The target is a TRAM domain-containing protein from Natrialbaceae.

Target sequence: MTSIRDLLGESLGIGETYCVRLEECDGTLVAGHPNEASPMDIAVVEGGGRLEKRPPTGPVVVEIIPRVVDGRIAGRVVDTDPDRGA

Starting nanobody, numbered sequentially along its chain: QVQLQESGGGLVQAGGSLRLSCAASERISNILEMGWYRQAPGKEREFVATIHWRGITNYADSVKGRFTISRDNAKNTVYLQMNSLKPEDTAVYYCAAAKVVGGLLVDYWGQGTQVTVSS

All structures and effects described here were computed by prediction, and none was measured.

## Glu33 to Leu

The first variant changed the binder's Glu33, a CDR1 residue lying against target Ile4, to Leu. Compared with the starting design, it was predicted to bind tighter, and it became the current lead. Leu33 kept Ile4 and also reached target Leu7 and Leu8, while binder Trp53 gained a hydrogen bond to the backbone of target Pro39. A nonpolar side chain probably suited this hydrophobic helix face better than a carboxylate did.

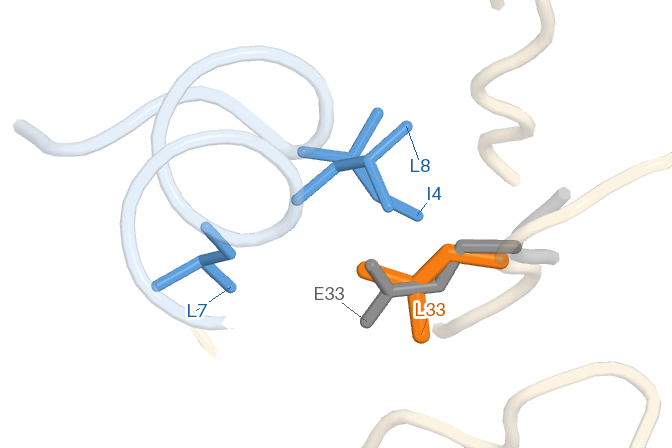
Glu33 to Leu, with the old side chain in gray, the new one in orange, and target Ile4, Leu7 and Leu8 in blue. Here and below, any dashes link polar atoms that lie close in one sampled model; only those that persist from model to model count as bonds in the text.

## Ala96 to Ile

Binder Ala96 in CDR3, which also rested on target Ile4, was changed to Ile. In the current lead, this seemed highly unfavorable to predicted binding, and Ala stayed. The complex could not be modelled with confidence, so the new contacts were unknown. There may have been too little room beside Ile4 for a larger, branched side chain.

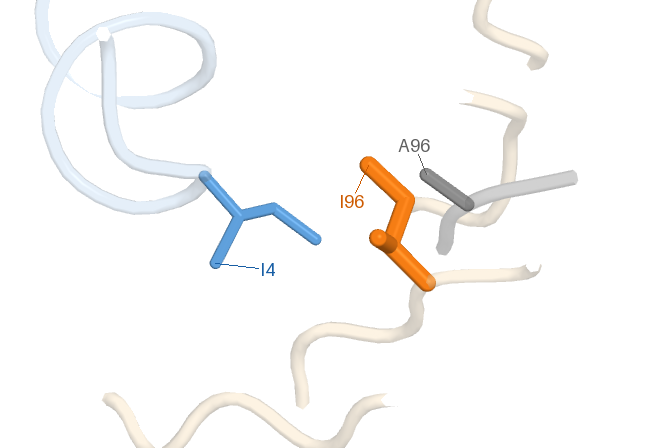
Ala96 to Ile, beside target Ile4.

## Val106 to Leu

Binder Val106 in CDR3, which only grazed target Arg5, was replaced with Leu. The mutation left predicted affinity about the same and was not kept. Leu106 was equally marginal to the interface, which probably explained the result, although several contacts shifted elsewhere.

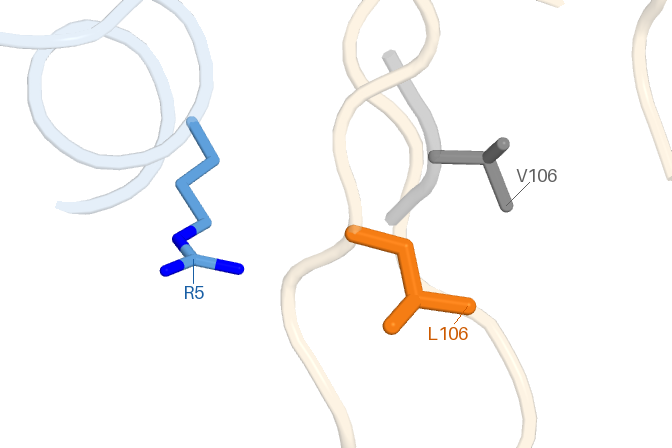
Val106 to Leu, near target Arg5.

## Ile56 to Thr

Binder Ile56 in CDR2, in faint contact with target Glu36 and Ala37, became Thr. The variant and the current lead were predicted to bind about equally, so Ile remained. Thr56 made no consistent contact with the target, suggesting that the light touch it gave up had contributed little.

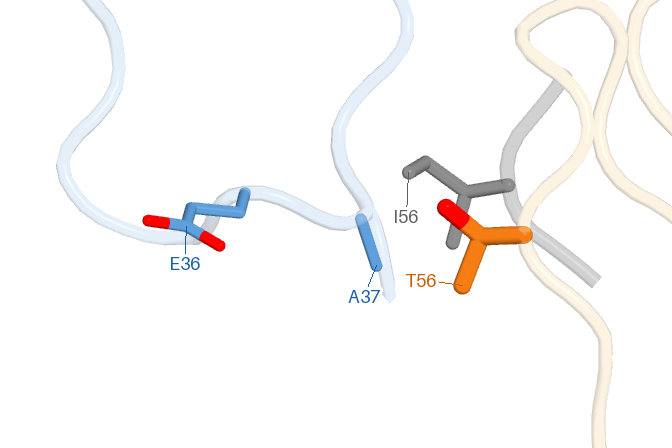
Ile56 to Thr, with target Glu36 and Ala37.

## Val106 to Glu

Val106 to Glu put a negative charge where the binder brushed target Arg5. It seemed inconsequential for modelled binding and was not carried forward. Glu106 formed no salt bridge and only skimmed Arg5, while binder Leu32 lost contact with target Pro39. Proximity to an opposite charge was apparently not enough.

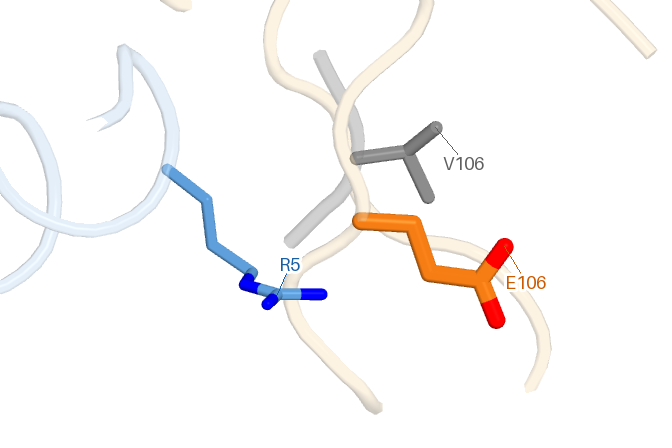
Val106 to Glu, near target Arg5.

## Ile56 to Leu

Binder Ile56, at the fringe of target Glu36 and Ala37, was changed to its isomer Leu. The mutation had little effect on predicted affinity, and the current lead stood. Leu56 settled against Ala37, with contacts both gained and lost elsewhere. Together with the Thr variant, this suggested a tolerant position.

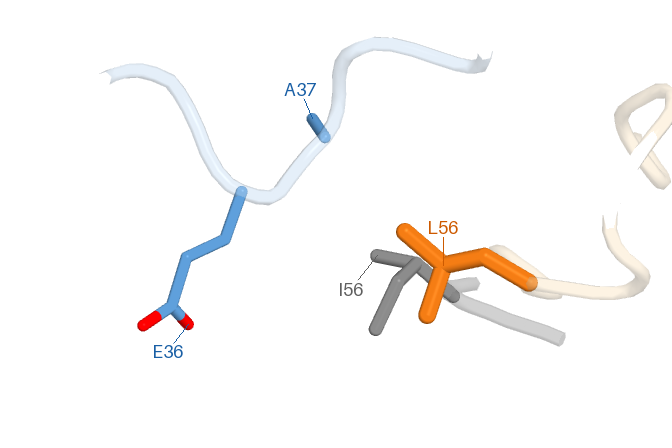
Ile56 to Leu, with target Glu36 and Ala37.

## Gly35 to Met

Binder Gly35 in CDR1, just within reach of target Ile4, was replaced with Met. Against the current lead, the variant was predicted to bind far more weakly and was dropped. No reliable binding arrangement emerged. As at position 96, the likely cause was added bulk in the space that Ile4 needed.

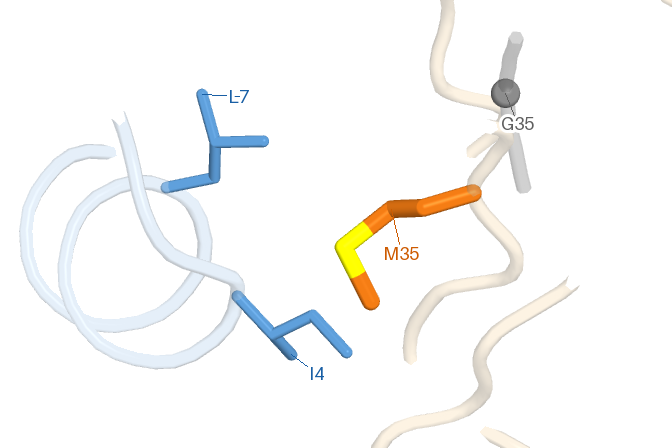
Gly35 to Met, with target Ile4 and Leu7.

## His52 to Asn

Binder His52 in CDR2, which leaned on target Pro39, became Asn. The mutation appeared favorable to predicted binding and joined the current lead. Asn52 made only slight contact with target Ala37, and binder Trp53 lost its hydrogen bond to the Pro39 backbone. These contacts did not explain the gain.

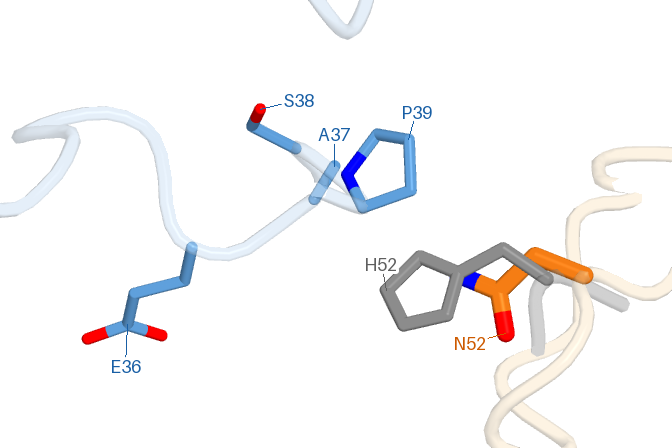
His52 to Asn, along target Glu36, Ala37, Ser38 and Pro39.

## Asp107 to Glu

Binder Asp107 in CDR3, lying against target Arg5, was lengthened to Glu. The mutation boosted predicted affinity and was carried forward. Glu107 stayed against Arg5 and added hydrogen bonds to target Ser3 and the Arg5 backbone. The extra methylene probably let the carboxylate reach the start of the helix, where exposed backbone amides make good partners for an acidic group.

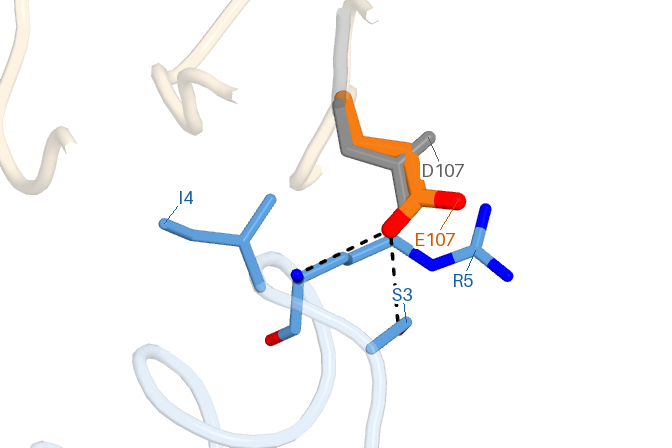
Asp107 to Glu, with target Ser3, Ile4 and Arg5.

## Leu105 to Ile

Binder Leu105 in CDR3, which spanned target Arg5, Leu8, Leu12 and Ile14, was changed to Ile. The variant was predicted to bind more weakly than the current lead, so Leu stayed. Ile105 held Arg5 and Leu8 but lost Leu12 and Ile14. Since the isomers are equal in size, the cost probably came from a shape that covered less of this hydrophobic patch.

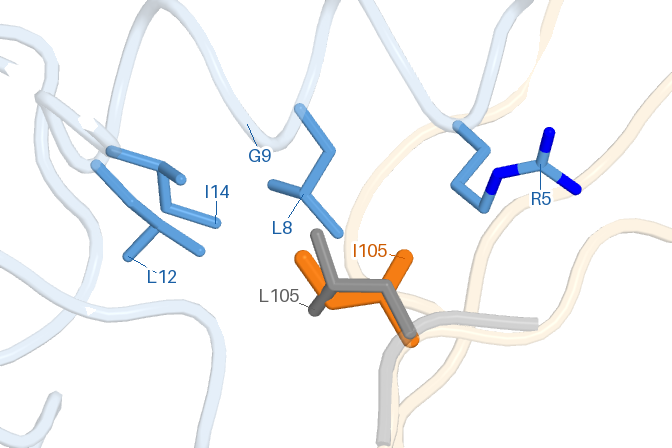
Leu105 to Ile, with target Arg5, Leu8, Leu12 and Ile14.

## Leu105 to Ser

Leu105 to Ser placed a small polar binder residue over the same patch of target Arg5, Leu8, Leu12 and Ile14. It seemed strongly unfavorable to computed binding and was rejected. Ser105 retained only Arg5, and binder Gly103 lost its backbone hydrogen bond with target Val68. Losing the nonpolar contacts probably outweighed the gains at binder Arg54, which included a salt bridge with target Asp41.

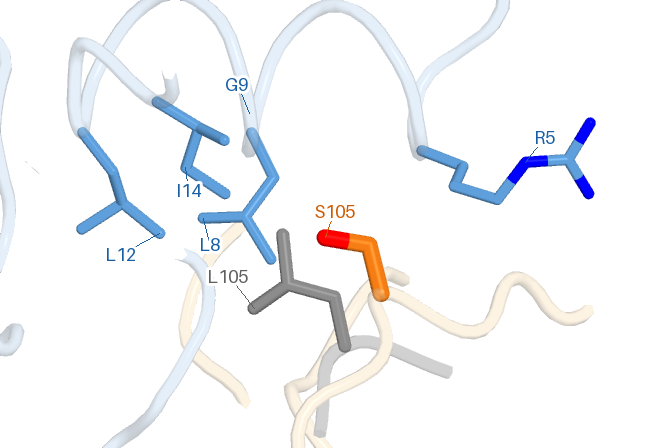
Leu105 to Ser, with target Arg5, Leu8, Leu12 and Ile14.

## Val106 to His

Binder Val106, still glancing off target Arg5, became His. The mutation made no real difference to predicted affinity and was not adopted. Like Leu and Glu before it, His hardly engaged Arg5, so this side chain probably mattered little to the interface.

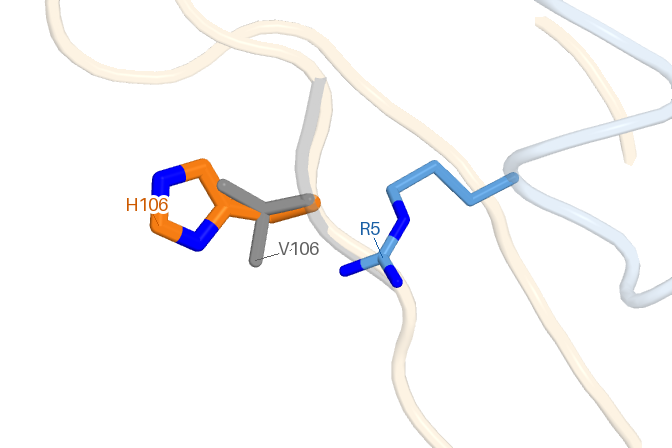
Val106 to His, near target Arg5.

## Val100 to Trp

Binder Val100 in CDR3, which sat against the target's strand residue Val68, was enlarged to Trp. Relative to the current lead, the variant was expected to bind more weakly, and it was set aside. Trp100 reached target Ile14, Pro66 and Arg67 as well as Val68, and CDR2 gained hydrogen bonds. However, binder Gly103 lost its backbone bond with Val68, and binder Leu105 lost target Leu12. The large ring may have disturbed the seating of CDR3 despite touching more of the target.

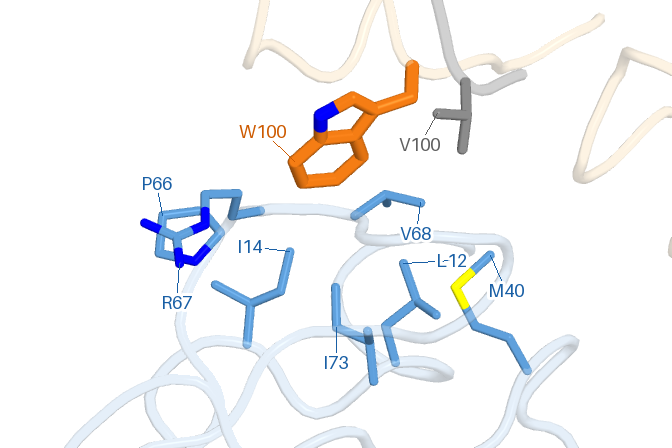
Val100 to Trp, with target Ile14, Pro66, Arg67 and Val68 among the residues drawn.

## Trp53 to Ser

Binder Trp53 in CDR2, which rested on target Pro39, was reduced to Ser. This appeared favorable to modelled binding, and the variant became the current lead. Ser53 scarcely met Pro39, but binder Asn52 now hydrogen-bonded to the backbone of target Ala37, and binder Leu32 and Thr50 picked up target Met40 and Ile4, respectively. The smaller residue may have let its neighbors settle better. The evidence was mixed, since the losses included the Gly103 bond to target Val68 and the Leu105 contact with target Leu12.

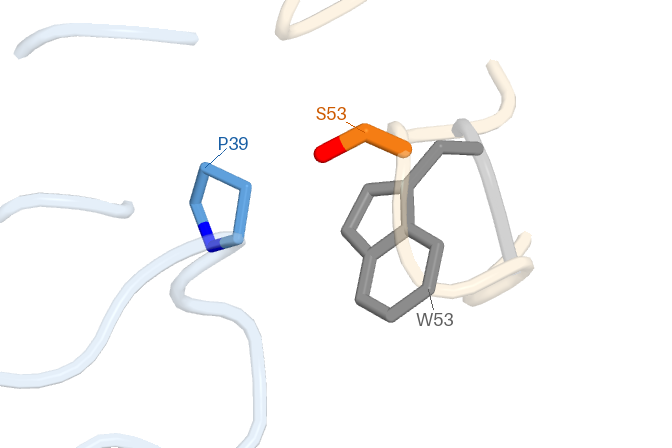
Trp53 to Ser, beside target Pro39.

## Asn30 to Ser

Binder Asn30 in CDR1, which had no lasting contact with the target, was changed to Ser. The mutation left computed affinity essentially unchanged, and Asn was retained. Ser30 also stayed off the target, the likely reason it had so little effect.

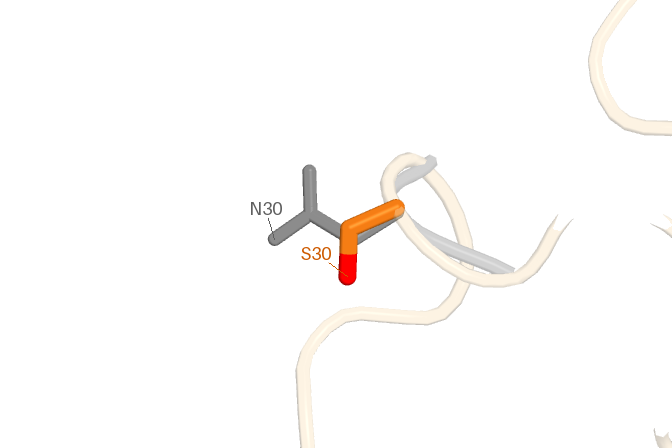
Asn30 to Ser, with no target residue close enough to be drawn.

## Gly103 to His

Binder Gly103 in CDR3, by then only lightly touching target Pro66, became His. The variant and the current lead were predicted to bind alike, so Gly stayed. His103 lay against target Arg67, while binder Leu105 lost target Gly9. The position seemed to have room for a side chain but drew no net benefit from this one.

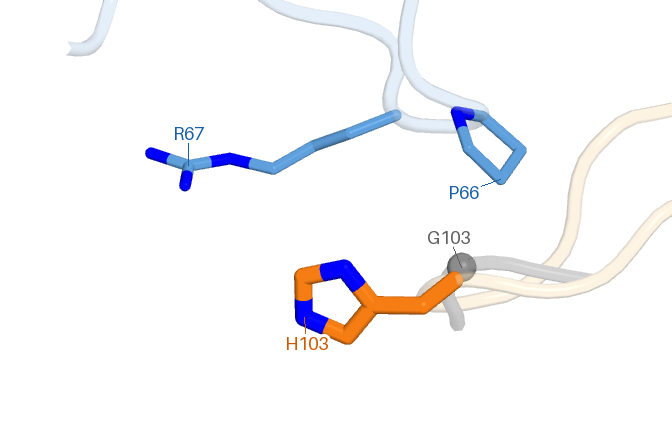
Gly103 to His, with target Pro66 and Arg67.

## Leu105 to Val

Binder Leu105, which at this stage contacted target Arg5, Leu8 and Gly9, was shortened to Val. The mutation seemed inconsequential for predicted binding and was not kept. Val105 held Arg5 and Leu8, and binder Glu107 gained a salt bridge with Arg5. Ile had fared worse with the same direct contacts, but in an earlier lead. Here Leu105 was already off target Leu12 and Ile14, so there may have been less to lose, and the salt bridge may have compensated.

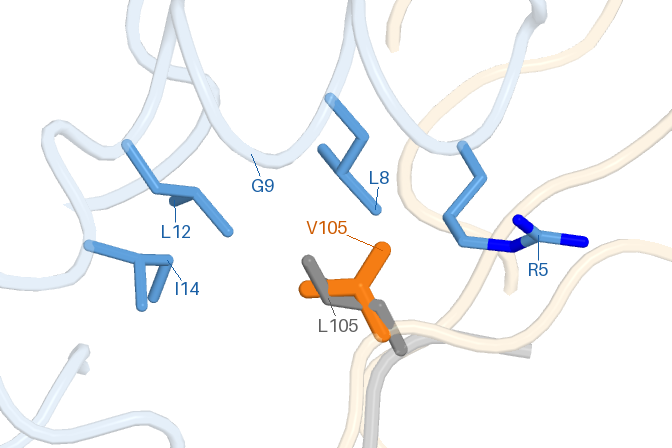
Leu105 to Val, with target Arg5, Leu8, Gly9, Leu12 and Ile14.

## Val100 to Ala

Binder Val100, still against target Val68, was trimmed to Ala. The mutation raised predicted affinity and entered the current lead. Ala100 kept Val68, binder Gly103 regained its backbone hydrogen bond with that residue, and binder Leu105 exchanged target Gly9 for Leu12, among other shifts. Trp100 had cost the same bond and the Leu12 contact, so a small side chain here probably let CDR3 fit more closely.

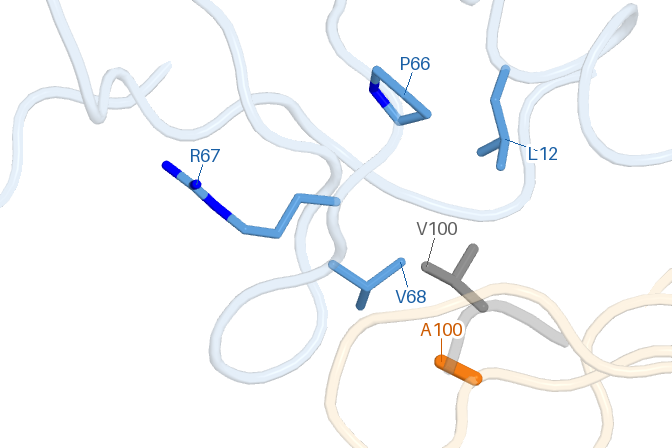
Val100 to Ala, with target Leu12, Pro66, Arg67 and Val68.

## Leu105 to Tyr

Binder Leu105, now touching target Arg5, Leu8 and Leu12, was replaced with Tyr. The variant was predicted to bind far more weakly than the current lead and was discarded. Tyr105 kept those partners and added target Ile14, Pro66 and Val68. However, binder Gly103 lost its backbone bond with Val68, and binder Glu107 came away from target Ile4. The ring was probably too large to fit without displacing the surrounding loop.

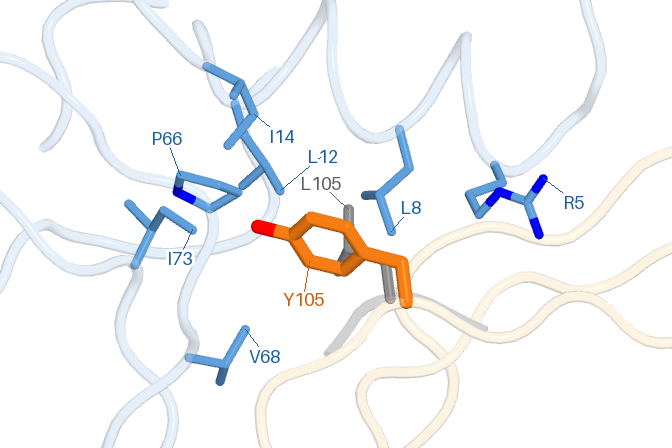
Leu105 to Tyr, with target Arg5, Leu8, Leu12, Ile14, Pro66 and Val68.

## What the predictions favored

The best design combined Glu33 to Leu, His52 to Asn, Trp53 to Ser, Val100 to Ala and Asp107 to Glu. It was predicted to bind far better than the starting nanobody, and its interface was modelled with confidence.

Final sequence: QVQLQESGGGLVQAGGSLRLSCAASERISNILLMGWYRQAPGKEREFVATINSRGITNYADSVKGRFTISRDNAKNTVYLQMNSLKPEDTAVYYCAAAKAVGGLLVEYWGQGTQVTVSS

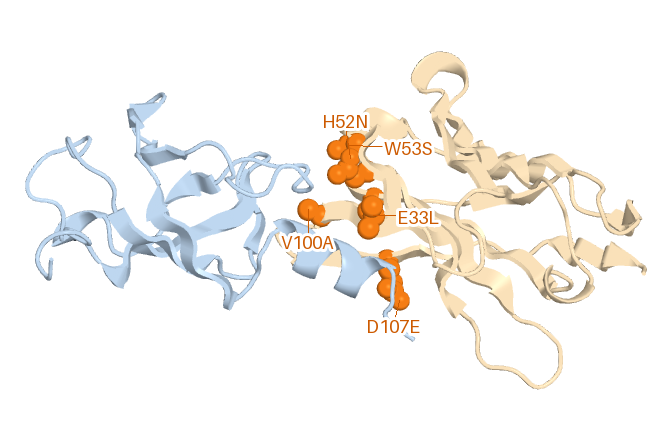
The whole final complex, with the target in pale blue, the binder in pale orange and the side chains that differ from the start as orange spheres.

The predictions favored a close-fitting nonpolar surface around target Ile4, Leu7 and Leu8, supplied by binder Leu32, Leu33, Phe47, Ala96, Ala98 and Leu105. Binder Tyr37 and Arg45 held the target's N-terminus, with Tyr37 hydrogen-bonding to its backbone. At binder position 107, the longer reach of Glu toward target Ser3 and the Arg5 backbone was preferred to Asp.

Elsewhere on the binder, smaller residues did better: polar Asn52 and Ser53 beside the target loop from Ala37 to Pro39, and Ala100 against target Val68. Binder position 105 favored a medium-sized aliphatic residue, with Leu unbeaten, Val tolerated in one lead and Ile worse in another. Positions 30, 56, 103 and 106 were indifferent to the substitutions tried.

The predictions argued against bulk at binder positions 35 and 96, a small polar residue at 105, and large aromatics at 100 or 105, even when those rings touched more of the target.